# Side-chain swaps in a nanobody against a Rhizobium DUF3010 protein

The target is a DUF3010 domain-containing protein from Rhizobium.

Target sequence: MWRALTCGRLTLRVCGVQIKSNEAILVIVEDSAAGAKHIQSPTKKLILEDDKKQSSLKSFLIAAEAFMRENQIECIAIKNRSGSGQMAASGVTFKIEALLQLTVANVAYAAPNMLSKVAASNATTPPDSLHSYQRDAFLSAALILKKAGLL

Starting nanobody, numbered sequentially rather than by an antibody scheme: QVQLQESGGGLVQAGGSLRLSCTASGRTDSLKTSGWFRQAPGKDREFVAAIRLISGRTDNAGSVKGRFTISRDNAKNTVYLQMNSLKPEDTAVYYCAAGTTYKVRGAEAYDYWGQGTQVTVSS

Structure prediction before any mutation:
């Protein structure tokens, strides 16, 4: 893609997040003329080692803050999870969510039922470089980029 | 609502420097972007620079790249435009702008505007 007409444009970096068990899967996504672009990071996950230890919570928060700052993340897009009912996510996942909420003021939530529609769109198709476990985190960020009118 | 107040404009010799400030007051927690535009006599308002207030990522118009630097101090709700190596063609009224969306593509992306501060660069 040649960017002469878009020279000087400011793209949006969104960190898509899927929280499973004691892990946060993190995928950086940016808007581009060709659609949602996966930005590679050596850090794929953050792990909350022990949710009942203050030192573990602090270590998770410090790592998450460093990740967001180093990658210039403007917004995090969290795949939403149920807090009640038969499909309720575990309590540890909501502790991880709370810690992530402290890292970046701009937090958005992606409705799981919207992700299939996002995946079907040419602008938001997951790239071949994306591991399968990263798919929903990518789509959550792409949904937020689309809602912001950037895709 | 949000009010924006520019300061730091004035008269400067070509090759000189100025630093513009833009302080936001009111309900600033919804602001996502801020930027500077300028308008020379008889010309259309043009984009100068923008910054994402959370990440600090910036973008500069090609005509000012390498000479102007936009920055922010979120604790003071203030955005700065450091203008170095000033040229007579930089003479304009400079307007601070702030927006509540992530769009930065032009004046229409911004919800709030300052009253403007004059910058005059003499040869």
């Amino acid at each position: 893609m040649w960017r002469a007409l878009t020279c000087g444009r400011l793209t949006l970096r969104v960190c898509g997040v899927q929280i499973k068990s004691n892990e946060a899967i993190l995928v950086i996504v940016e808007d581009s003329a060709a659609g949602a672009k996966h930005i590679q990071s050596p850090t794929k996950k953050l792990i909350l080692e022990d949710d009942k230890k203050q030192s573990s919570l602090k270590s998770f928060l410090i790592a998450a803050e460093a990740f967001m700052r180093e990658n210039q993340i403007e917004c995090i897009a969290i795949k939403n999870r149920s807090g009640s009912g038969q499909m309720a996510a575990s309590g540890v996942t909501f502790k991880i969510e709370a810690l992530l909420q402290l890292t970046v003021a701009n937090v958005a939530y992606a409705a799981p039922n919207m992700l299939s529609k996002v995946a079907a769109s040419n602008a938001t198709t997951p790239p071949d470089s994306l591991h399968s476990y990263q798919r929903d985190a990518f789509l959550s960020a792409a949904l937020i980029l689309k809602k912001a009118g950037l895709l | 609502q949000v009010q924006l107040q520019e300061s730091g404009g004035g008269l400067v010799q070509a090759g000189g420097s100025l630093r513009l400030s833009c302080t936001a007051s009111g309900r600033t927690d919804s602001l996502k972007t801020s930027g500077w535009f300028r308008q020379a006599p008889g010309k259309d308002r043009e984009f100068v620079a923008a910054i994402r207030l959370i990440s600090g990522r910036t973008d500069n118009a090609g005509s000012v790249k390498g000479r102007f630097t936009i920055s922010r101090d979120n604790a003071k709700n203030t955005v700065y435009l450091q203008m170095n190596s000033l040229k007579p063609e930089d003479t304009a009224v400079y307007y601070c702008a702030a927006g509540t969306t992530y769009k930065v593509r032009g004046a229409e992306a911004y919800d709030y505007w300052g009253q403007g501060t004059q910058v005059t660069v003499s040869s």

All structures here are predictions, and every statement about binding is computed from their interfaces, not measured.

## K103->W

The first variant puts K103->W into CDR3 of the starting nanobody, our template, and predicted binding is greatly reduced. The lysine rests against target G149, near the end of that chain. With tryptophan, the nanobody can no longer be placed reliably on the target. A flexible, charged side chain may suit this spot better than a broad, rigid ring.

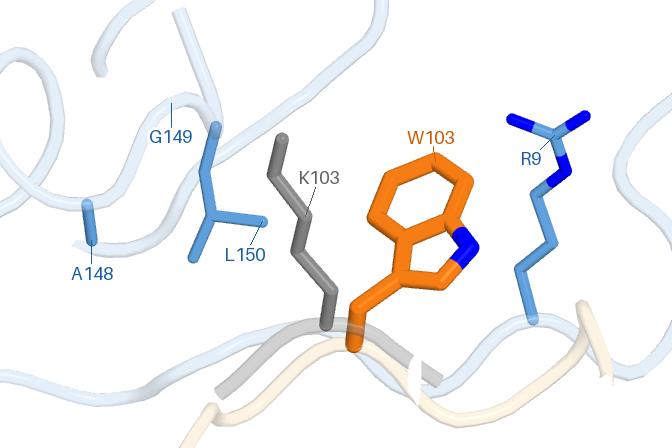
K103->W overlaid on the template's pose near target R9, A148, G149 and L150, with the old side chain gray, the new one orange and target residues blue. In every panel, a dashed line is a polar contact in that particular model; the text follows the consensus of the predictions, so the two can differ.

## Y102->L

Y102->L, one position earlier in CDR3, is expected to reduce affinity sharply. The tyrosine lies against target L12 and E74 and hydrogen-bonds to target N106. Leucine is hydrophobic but shorter, with neither a ring nor a hydroxyl, and the variant's binding mode is uncertain. Either missing feature could be responsible.

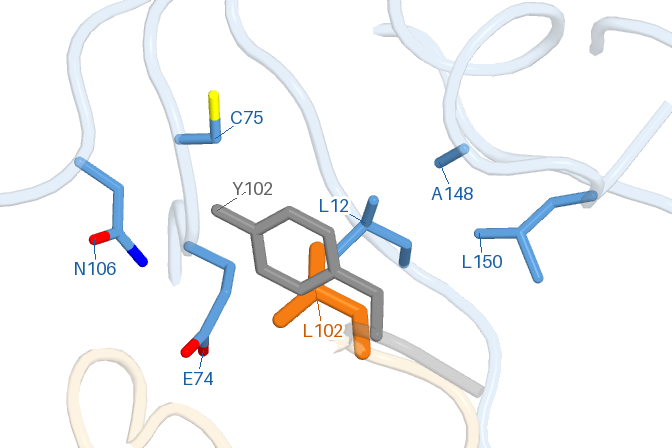
Y102->L overlaid on the template's pose, with target L12, E74, C75, N106, A148 and L150.

## S55->L/D59->Y

For the CDR2 pair S55->L/D59->Y, the predicted effect is strongly negative. Binder S55 touches target Q72 and hydrogen-bonds to target E74 through both backbone and side chain. Binder D59 lies along the target's G8–L10 loop, bonding to the backbone of R9 and L10.

Both swaps replace a compact polar group with a larger, more hydrophobic one, and no dependable arrangement of the complex emerges. Disrupted hydrogen bonds are a plausible cause, but neither swap can be blamed individually.

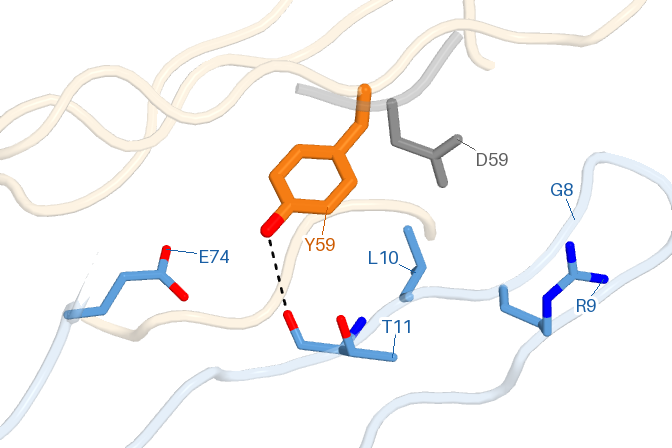
D59->Y beside target G8, R9, L10, T11 and E74.

## R105->L

With R105->L in CDR3, predicted binding falls steeply. The arginine has no consistent target contact in this template, yet the leucine variant fails to settle into a clear position. The template's contacts do not explain this, though the positive charge might help through looser interactions.

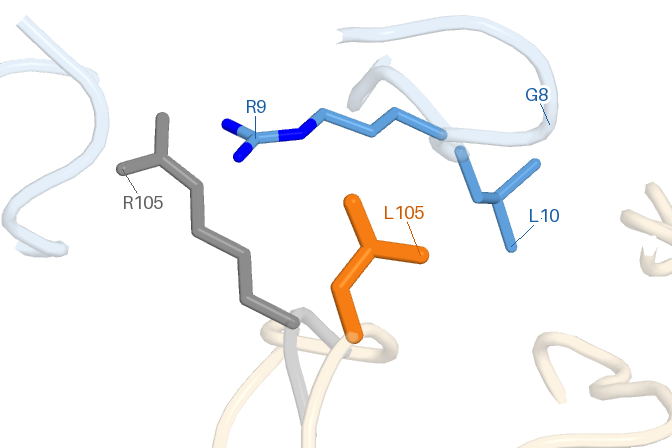
R105->L overlaid on the template's pose near target G8, R9 and L10.

## Y102->F

Y102->F is expected to reduce affinity. Phenylalanine keeps the ring that meets target L12 and E74 but lacks the hydroxyl for a hydrogen bond to target N106. The modelled placement becomes unreliable. Since only the hydroxyl is removed, this suggests that the site needs tyrosine's polar tip.

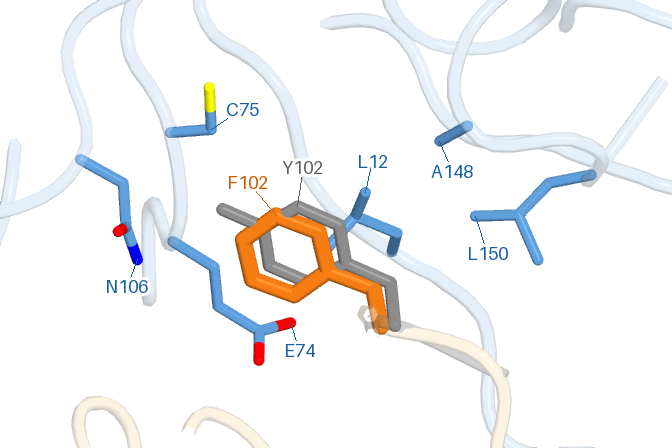
Y102->F among target L12, E74, C75, N106, A148 and L150.

## T58->S

The CDR2 swap T58->S improves predicted binding, and this variant becomes the template. Threonine and serine both merely graze target L10. Nearby, binder D59 gives up its contact with the side of target R9 and its hydrogen bond to the L10 backbone.

These contacts offer no reason for a gain. Serine lacks threonine's methyl branch, which might let CDR2 sit more comfortably, but that is only an inference.

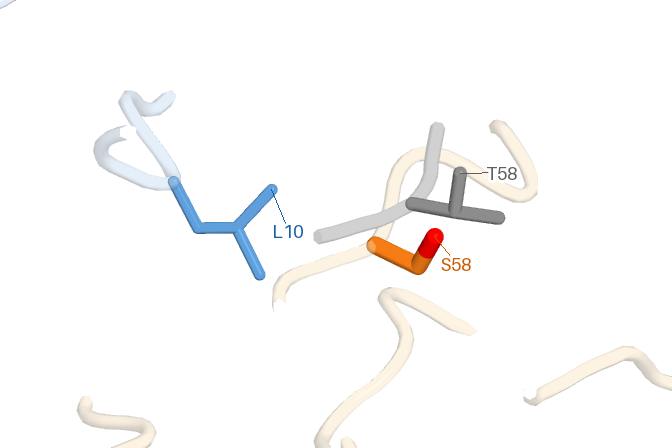
T58->S next to target L10.

## Y102->F with S58

On the new template, the predicted effect of Y102->F is strongly negative. The tyrosine still meets target L12 and E74 and bonds to target N106, whereas phenylalanine again leaves the binding mode unresolved. The apparent need for the hydroxyl persists after the change in CDR2.

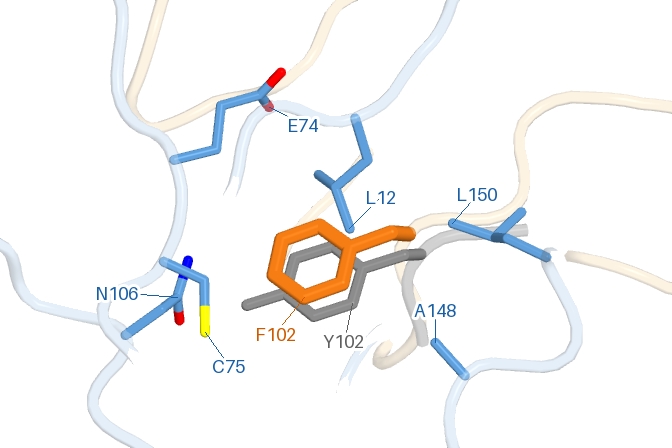
Y102->F with target L12, E74, C75, N106, A148 and L150 around it.

## Y102->L with S58

Predicted binding is also much reduced when Y102->L is made on this template. Leucine cannot reproduce the hydrogen bond to target N106, and the complex has no trustworthy geometry. Hydrophobic contact with target L12 is probably insufficient by itself.

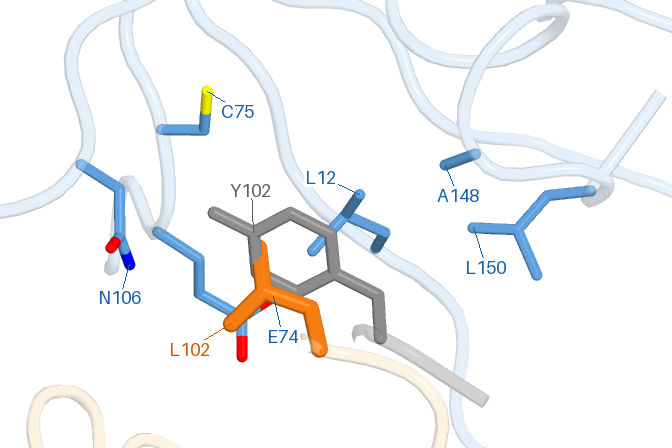
Y102->L near target L12, E74, C75, N106, A148 and L150.

## Y102->F/G106->R

Y102->F/G106->R, both in CDR3, is expected to reduce affinity considerably. Binder G106 has no lasting contact with the target, and arginine adds bulk and charge while restricting the backbone. Binder position 102 again loses the group that bonds to target N106.

The variant cannot be positioned with confidence. Because Y102->F is already damaging alone, we learn only that the arginine does not rescue it.

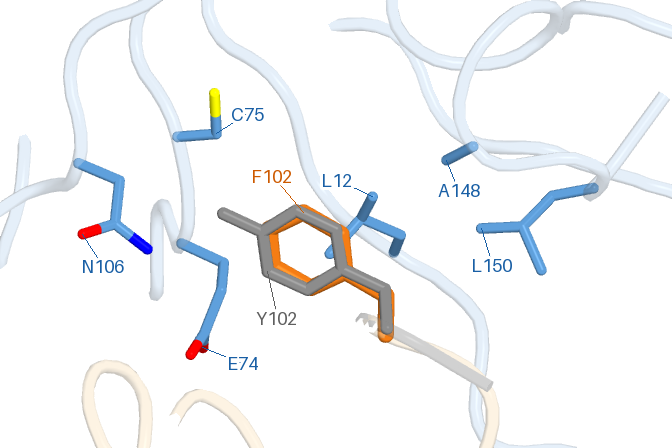
Y102->F overlaid on the template's pose, alongside target L12, E74, C75, N106, A148 and L150.

## I54->L/V104->F

Combining I54->L in CDR2 with V104->F in CDR3 has a large negative predicted effect. Binder I54 fits against target E74, A105 and N106, and its backbone hydrogen-bonds to E74. Binder V104 touches target L10.

Both positions stay hydrophobic, but leucine moves the branch point and phenylalanine adds considerable volume. No clear binding mode remains. Shape may matter at either site, and the pair does not tell us which.

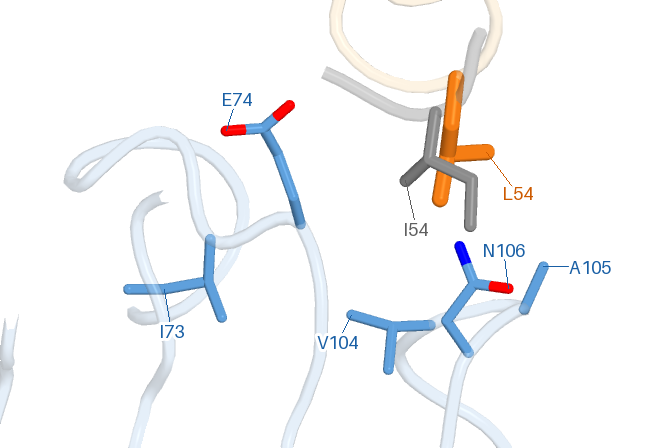
I54->L beside target I73, E74, V104, A105 and N106.

## A107->P

A107->P in CDR3 is expected to enhance affinity, and it joins S58 in the template. Neither alanine nor proline holds a contact with the target. The differences appear in CDR2, where binder L53 gains a backbone hydrogen bond to target E74 and binder I54 loses touch with target N106.

Proline limits backbone rotation, so it may steady CDR3 in a useful shape. Any benefit seems to be indirect.

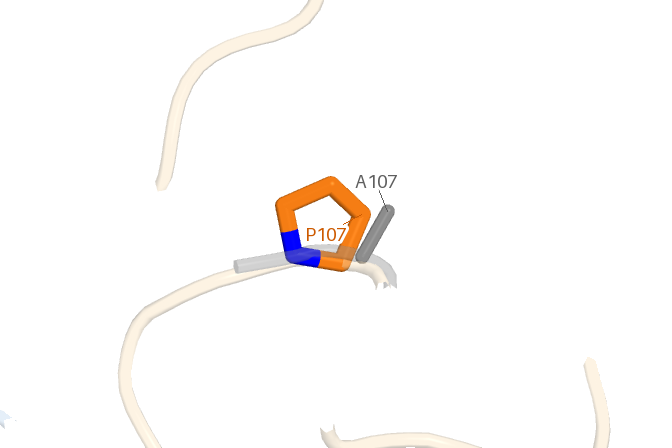
A107->P, with no target residue close enough to be drawn.

## D59->Q/Y102->W

Swapping in both CDR2 and CDR3, D59->Q/Y102->W greatly reduces predicted binding. Binder D59 touches target R9 in this template, and glutamine reaches L10 as well. Tryptophan keeps the tyrosine's contacts with target L12 and E74 and spreads onto C75, N106 and A148, but the hydrogen bond to N106 disappears.

The surroundings of target E74 also change. Binder R52 and R57 form salt bridges with it and S55 settles against it, while L53 and I54 lose their backbone hydrogen bonds to it and I54 no longer rests on it. Broader contact apparently fails to make up for the lost hydrogen bonds. This agrees with the other swaps of Y102, although the glutamine may share responsibility.

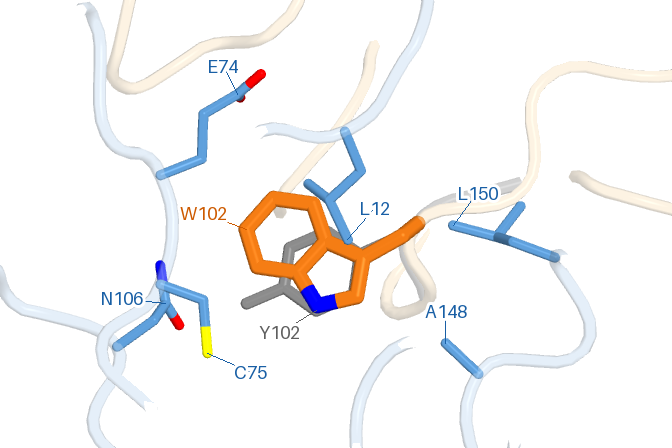
Y102->W among target L12, E74, C75, N106, A148 and L150.

## L53->W/A109->D

Predicted binding is improved by L53->W/A109->D, in CDR2 and CDR3 respectively, and both swaps are carried forward. Binder L53 has a backbone hydrogen bond to target E74, whereas tryptophan only brushes that residue. Position 109 makes no regular target contact as either alanine or aspartate.

Binder I54 now leans on target A105 and N106, and S55 on E74, while binder R57 and V104 lose contact with target L10. A small reseating of CDR2 could account for the gain, but neither swap is tested alone.

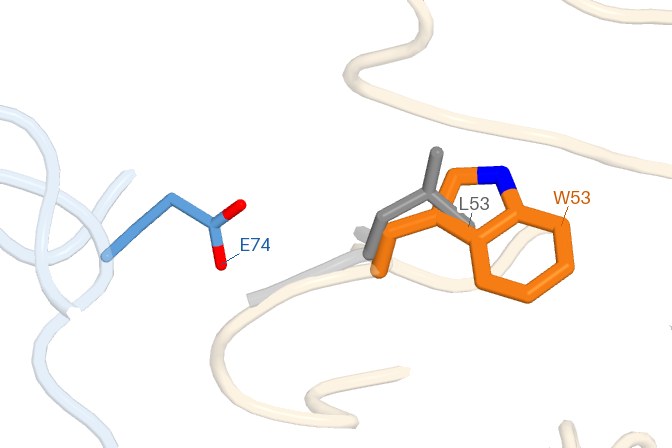
L53->W next to target E74.

## R57->Q

The predicted effect of R57->Q in CDR2 is strongly negative. The arginine forms a salt bridge with target E30, hydrogen-bonds to the backbone and side chain of target T11, and lies against target Q72 and R13, despite the latter's like charge.

Glutamine can still hydrogen-bond, but it is shorter and neutral, and the variant finds no reliable placement. Arginine's reach and its pairing with E30 seem to outweigh any repulsion from R13.

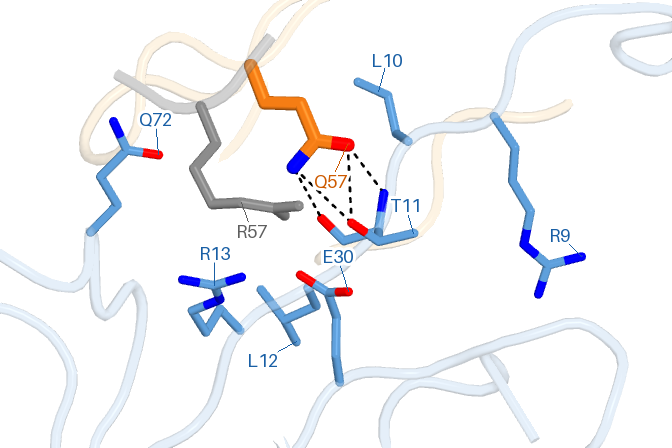
R57->Q near target R9, L10, T11, L12, R13, E30 and Q72.

## R57->T/S58->K

R57->T/S58->K is expected to reduce affinity severely. Threonine is much shorter than arginine and cannot form the salt bridge with target E30. Lysine brings a positive charge to the next CDR2 position, where serine only skims target L10.

The binding mode is again uncertain. Moving the charge along by one residue does not appear to replace R57, although the lysine could also be harmful in itself.

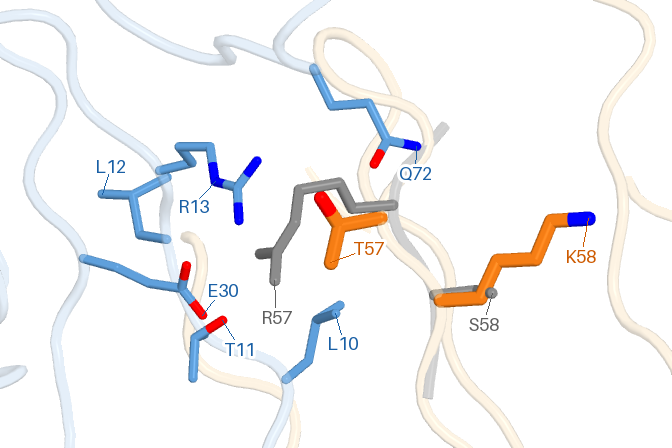
R57->T/S58->K overlaid on the template's pose, with target L10, T11, L12, R13, E30 and Q72.

## The resulting design

The best design overall carries L53->W/T58->S/A107->P/A109->D. Its predicted binding is greatly improved over the start, and its modelled interface is moderately confident.

Final nanobody: QVQLQESGGGLVQAGGSLRLSCTASGRTDSLKTSGWFRQAPGKDREFVAAIRWISGRSDNAGSVKGRFTISRDNAKNTVYLQMNSLKPEDTAVYYCAAGTTYKVRGPEDYDYWGQGTQVTVSS

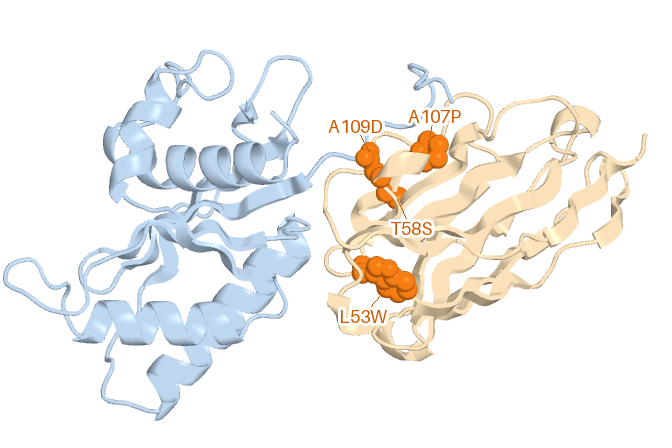
The whole final complex, with the target pale blue, the binder pale orange and side chains that differ from the start as orange spheres.

## What this target wants from a binder

The predictions favor a CDR2 that hydrogen-bonds along the target's R9–T11 loop and around E74. Binder R52 bonds to the backbone of target L10 and T11, and binder D59 to that of R9. The branched I54 and small, polar S55 hold target E74. Position 57 favors arginine, which links target T11 and E30. Framework F47 adds an aromatic contact with target C7 and G8.

In CDR3, the predictions favor tyrosine at 102, with its ring against target L12 and E74 and its hydroxyl available to target N106. They also favor long, positive side chains at 103 and 105. In the final model, binder K103 lies along target G149 and L150. Binder R105, although close to the like charge of target R9, bonds to the target's L10 backbone and forms a salt bridge with its D31.

The swaps to avoid are those that remove the Y102 hydroxyl, shorten and neutralize R57, or put hydrophobic residues in place of K103 or R105. Changes at binder 54, 55, 59, 104 and 106 fare poorly too, but are tested only in pairs. The predicted gains come from positions with little or no side-chain contact: serine at 58, proline at 107, and tryptophan at 53 together with aspartate at 109. The predictions therefore favor keeping the main contact residues and adjusting the loops around them.